The target was the endoribonuclease YbeY from the Patescibacteria group, a member of a family involved in ribosomal RNA maturation. Its binding site spanned a sheet bearing charged residues, an exposed strand edge and neighbouring helices.

Target sequence: MMIEINNRTYHKINLNLVKRLVNKFARAYKVEQKEISIAFIGDAEIKKLNRAYRQKDEPTDILSFAPLNNAESDVTGQAGEDNFLGELVIDYSQIKRQAGQFDHSARQEMIFILVHGLLHLVGYDDKTERGRKQMIKLGEKFIKKLKI

Starting sequence of the 94-residue minibinder: MEKVLERKRGDKTARIRLEFDENGRVVDVEIESNDKRLARKAVREAQEKYLKEGLKKLPVKAVVNGEVRKGPFEEVDPDMAYVLIMILLGLKQV

All structures and changes in binding described here came from computation, not experiment.

## Mutant 1

In Q47D+D77H+V83R, binder Gln47 had rested against target Arg8, Asp77 had lain near the like-charged target Glu45, and Val83 had grazed a largely nonpolar patch including target Ile41, Leu49 and Val89. The mutant ranked far lower than the starting design, with no reliable binding mode. Forcing arginine into that patch may have been costly, though the mutations were not tested separately.

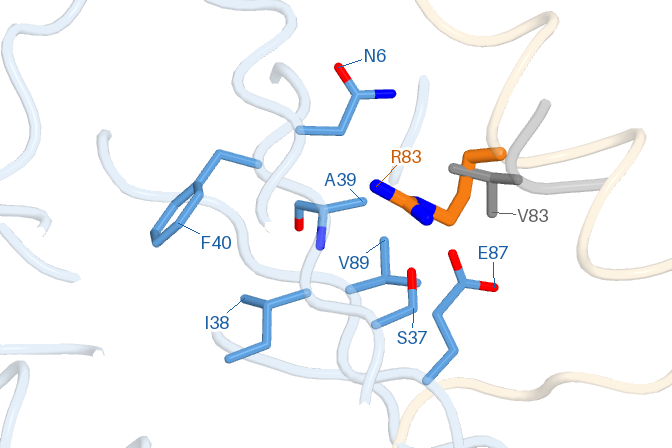
V83R overlaid near target Ser37, Ala39, Glu87 and Val89, with the old side chain gray, the new one orange and target residues blue. Only one of the repeated predictions is pictured each time, with dashes for its possible hydrogen bonds; a bond that most other predictions lack is treated as absent in the text.

## Mutant 2

K57N+R69G+P72N replaced binder Lys57, near target Lys48; Arg69, against target Val75; and Pro72, against target Ala52 and Tyr53. It ranked about level with the starting design, which remained the running best. None of the new residues touched the target consistently, suggesting that the old contacts were dispensable or offset by small gains elsewhere.

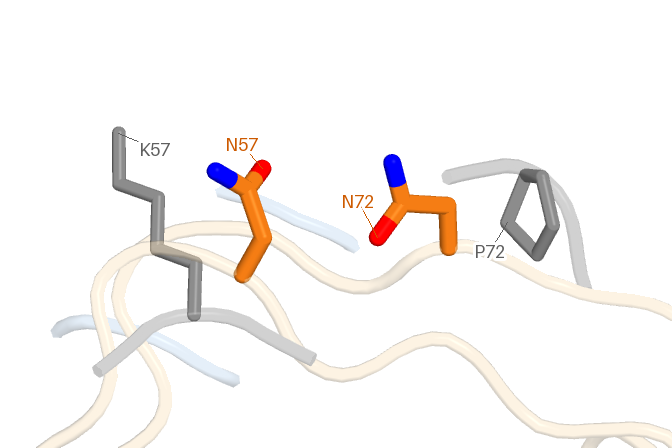
P72N and K57N in an overlay, with no target residue near enough to draw.

## Mutant 3

G90A added a methyl group to a binder loop residue whose backbone hydrogen-bonded to that of target Leu68. It underperformed severely in silico, and no dependable complex emerged. Glycine probably allowed a backbone conformation, or a close approach, that alanine could not.

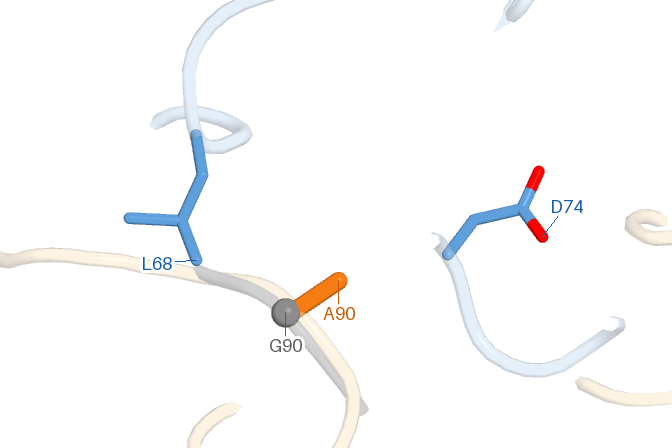
G90A beside target Leu68 and Asp74.

## Mutant 4

P72I+Q93Y changed binder Pro72 again, along with Gln93, which lay against target Tyr53, Arg54 and Phe65. The pair outperformed the starting design in silico and became the running best. Ile72 made no lasting contact, while Tyr93 kept the glutamine's partners and also reached target Leu63. Fuller coverage of this mostly hydrophobic patch was a plausible, though not isolated, cause.

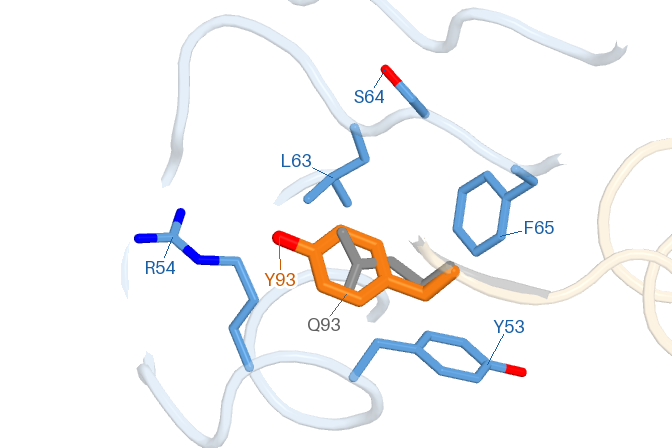
Q93Y among target Tyr53, Arg54, Leu63 and Phe65.

## Mutant 5

In R37A+L91E+K92G, binder Arg37 had touched target Met2 and formed a salt bridge with Glu35. Binder Leu91 had nestled among target Phe65, Ala66, Pro67 and Phe84, and Lys92 had paired its backbone with target Ala66. The mutant ranked far below the running best and could not be placed with confidence. A carboxylate in a hydrophobic pocket and a flexible glycine in a paired strand were both likely liabilities.

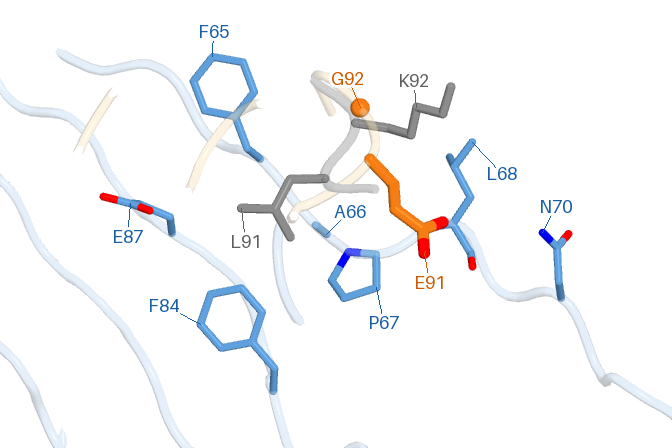
L91E and K92G near target Phe65, Ala66, Pro67, Leu68 and Phe84.

## Mutant 6

K36I+K41Y replaced two lysines of the binder's first helix: Lys36 touched target Asp82, and Lys41 formed a salt bridge with target Glu4. In silico, it underperformed by a wide margin. Ile36 still met Asp82, but Tyr41 only brushed target Met2 and Glu35. Losing positive charge opposite an acidic surface probably hurt.

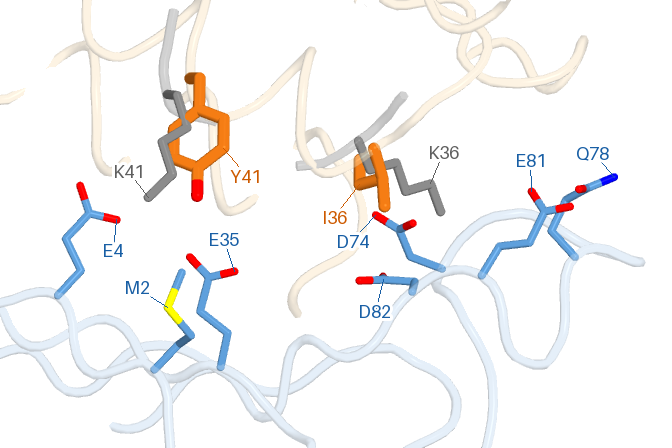
K36I and K41Y facing target Met2, Glu4, Glu35 and Asp82.

## Mutant 7

R40I altered a binder arginine that bridged target Glu35 and Asp82 while lying against Phe84. This single mutation ranked far lower. Isoleucine retained the Phe84 contact but lost the salt bridges, and the binder shifted. Hydrophobic contact apparently could not replace a charge that held the helix in position.

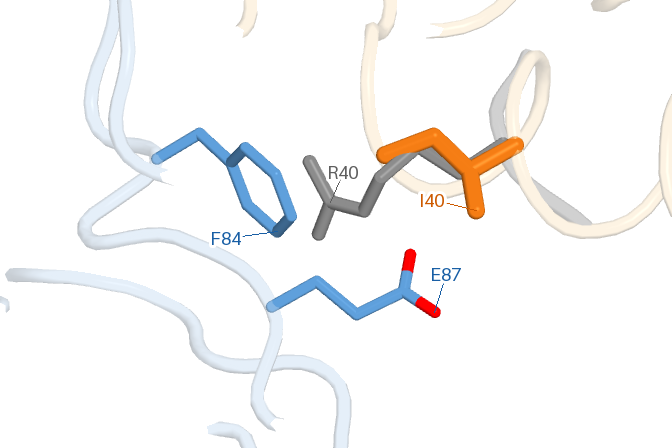
R40I in an overlay with target Phe84 and Glu87.

## Mutant 8

R37D+R40A+V83I changed both binder arginines paired with target Glu35, plus Val83, which now rested on target Val89. The running best far outperformed it in silico, and the mutant had no credible docked arrangement. Removing Arg40 may have sufficed, given R40I, and Asp37 would be expected to repel Glu35.

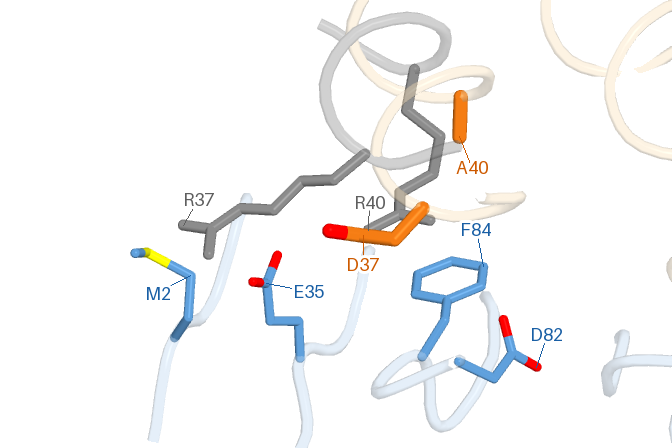
R37D and R40A opposite target Met2, Glu35, Asp82 and Phe84.

## Mutant 9

E48N shortened and neutralized a binder helix residue that scarcely reached target Arg8. It ranked higher and was carried forward. Asn48 hydrogen-bonded to Arg8, while binder Gln47 settled against that arginine and binder Arg44 gained a salt bridge with target Glu4. A well-placed neutral amide seemed more useful than an opposite charge that made little contact.

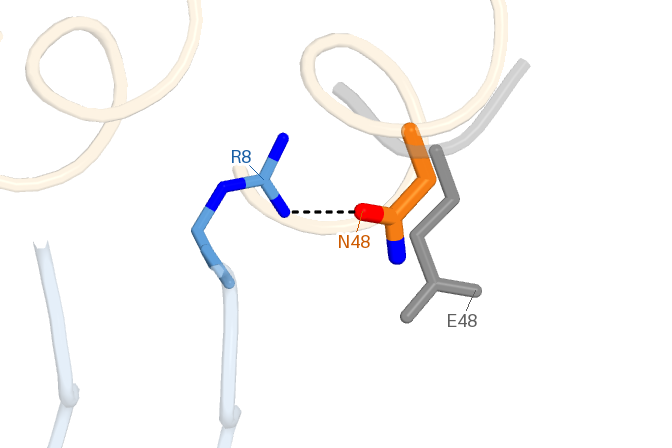
E48N next to target Arg8.

## Mutant 10

R37Y+Y93L exchanged binder Arg37, the partner of target Met2 and Glu35, and Tyr93, which covered target Tyr53, Arg54, Leu63 and Phe65. The ranking was essentially unchanged, and the mutant was not kept. Tyr37 hardly touched Glu35, whereas Leu93 preserved the tyrosine's contacts. An aromatic ring seemed unnecessary at 93, although opposing effects of the two mutations could have cancelled.

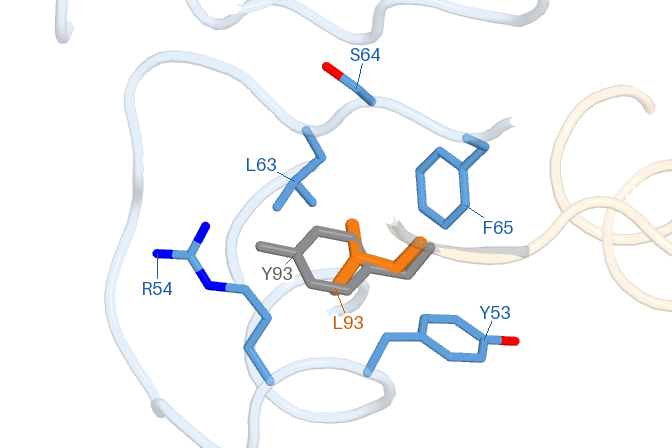
Y93L against target Tyr53, Arg54, Leu63 and Phe65.

## Mutant 11

M80L+M86I+Y93L combined the same mutation at 93 with two in the binder's second helix, where Met80 touched target Glu45, Lys48 and Leu49, and Met86 had no persistent partner. Ranking higher, it became the running best. Leu80 and Leu93 kept their predecessors' contacts, and Ile86 met target Glu87. Less flexible side chains than methionine may have helped, but no single mutation could be credited.

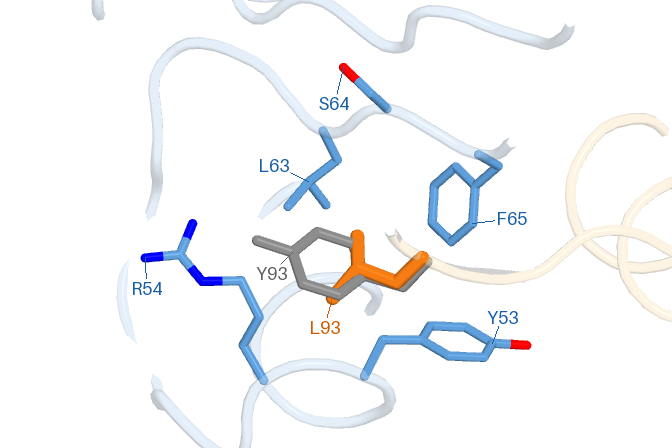
Y93L with target Tyr53, Arg54, Leu63, Ser64 and Phe65 around it.

## Mutant 12

K36H+R40M replaced binder Lys36, beside target Asp82, and Arg40, which bridged target Glu35 and Asp82. It underperformed heavily in silico. His36 hydrogen-bonded to Asp82 and touched target Pro67 and Phe84, but Met40 met only target Glu87, and the binder moved. The histidine's new contacts apparently did not make up for the missing arginine.

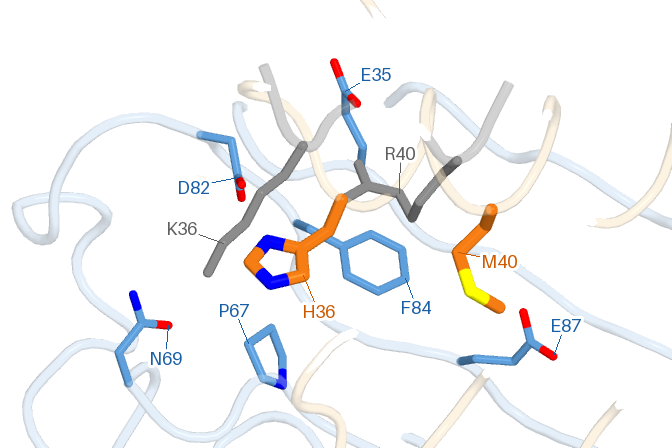
K36H and R40M near target Glu35, Pro67, Asp82, Phe84 and Glu87.

## Mutant 13

R37N changed only the binder arginine lying against target Met2 and salt-bridged to Glu35. The mutant ranked lower. Asn37 merely skimmed target Asp82, Asn83 and Phe84, and binder Lys41 took up a bridge to Glu35. Arg37 thus appeared helpful but less critical than Arg40; in mutant 10, tyrosine's bulk or the accompanying Leu93 may have masked its loss.

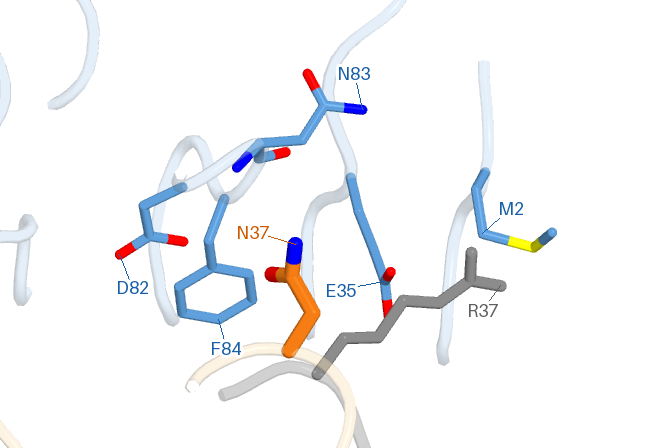
R37N amid target Met2, Glu35, Asp82, Asn83 and Phe84.

## Mutant 14

V94Y enlarged the binder's last residue, which paired its backbone with target Ser64 and fitted against Ser64, Ala66 and His120. It ranked far beneath the running best. Tyr94 kept the backbone bond and most contacts, losing only the packing on Ser64. The contacts did not explain so large a drop, though the ring may have been too bulky.

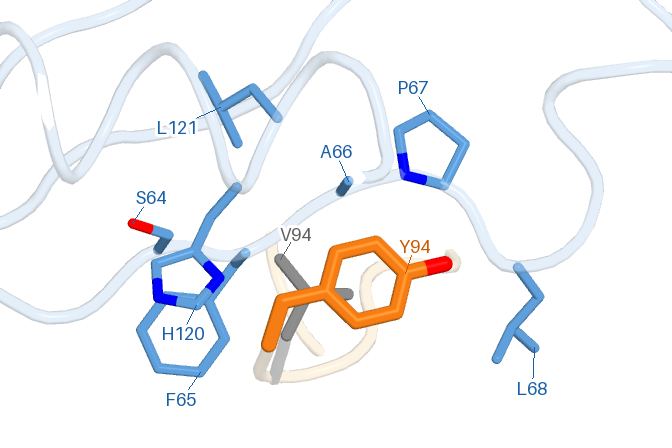
V94Y near target Ser64, Ala66, His120 and Leu121.

## Mutant 15

In R44Q+L93I, binder Arg44 had formed a salt bridge with target Glu4 and lain near Asn6 and Arg8, while Leu93 had covered the patch containing target Leu63. The combination underperformed in silico. Gln44 hydrogen-bonded to Asn6 but gave up the salt bridge, and Ile93 no longer reached Leu63. Either loss could have been responsible.

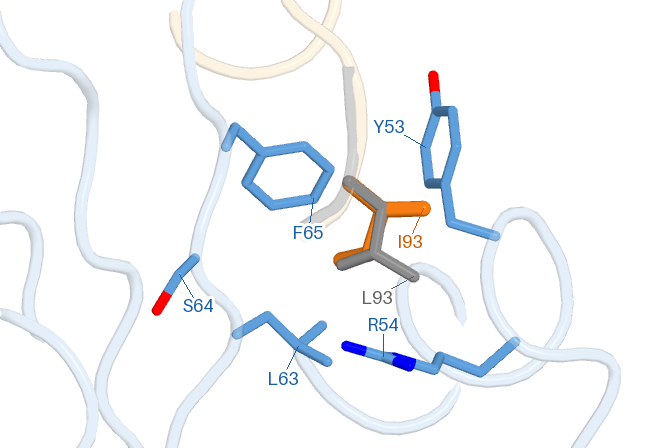
L93I beside target Tyr53, Arg54, Leu63 and Phe65.

## Mutant 16

K36L+I87F replaced binder Lys36, against target Asp82, and Ile87, against target Tyr53 and Phe65. It ranked much lower than the running best. Leu36 made only glancing contact with Asp82, while Phe87 kept the same aromatic neighbours. Crowding by the larger ring or the lost charge might have explained the decline.

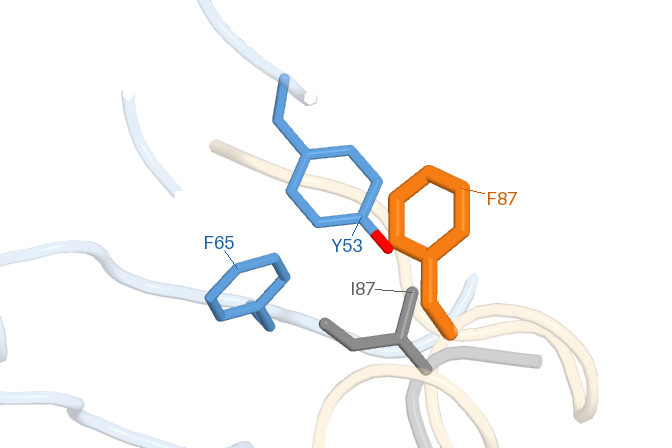
I87F with target Tyr53 and Phe65.

## What the predictions favored

The best design overall was mutant 11, carrying E48N+P72I+M80L+M86I+Q93L. It ranked far higher than the starting design, with a confidently predicted interface.

Final sequence: MEKVLERKRGDKTARIRLEFDENGRVVDVEIESNDKRLARKAVREAQNKYLKEGLKKLPVKAVVNGEVRKGIFEEVDPDLAYVLIIILLGLKLV

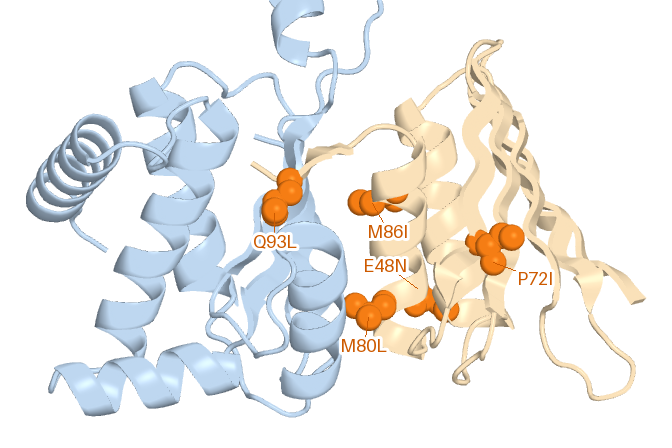
The whole final complex, with the target pale blue, the binder pale orange and side chains differing from the start as orange spheres.

The predictions favored a binder whose last residues paired backbones with target Ser64, Ala66 and Leu68, with glycine at binder position 90 and compact valine at 94. Beside this strand, aliphatic binder side chains covered the target's nonpolar patches: Leu91 on Phe65 and Phe84, Ile87 on Tyr53 and Phe65, Leu80 on Leu49, and Val83 on Val89. Binder position 93 suited leucine or tyrosine, both of which reached target Leu63.

Opposite target Glu4, Glu35 and Asp82, the models preferred a positively charged helix, with Arg40 most clearly needed and Arg37 in support. Evidence for binder Lys36, Lys41 and Arg44 came only from combined mutations. Target Arg8 was well served by binder Asn48, alongside Gln47 and Asp79.

The changes to avoid were neutralizing Arg40, adding a side chain at 90, placing a bulky ring at 94 and, less certainly, introducing charge at 83 or 91.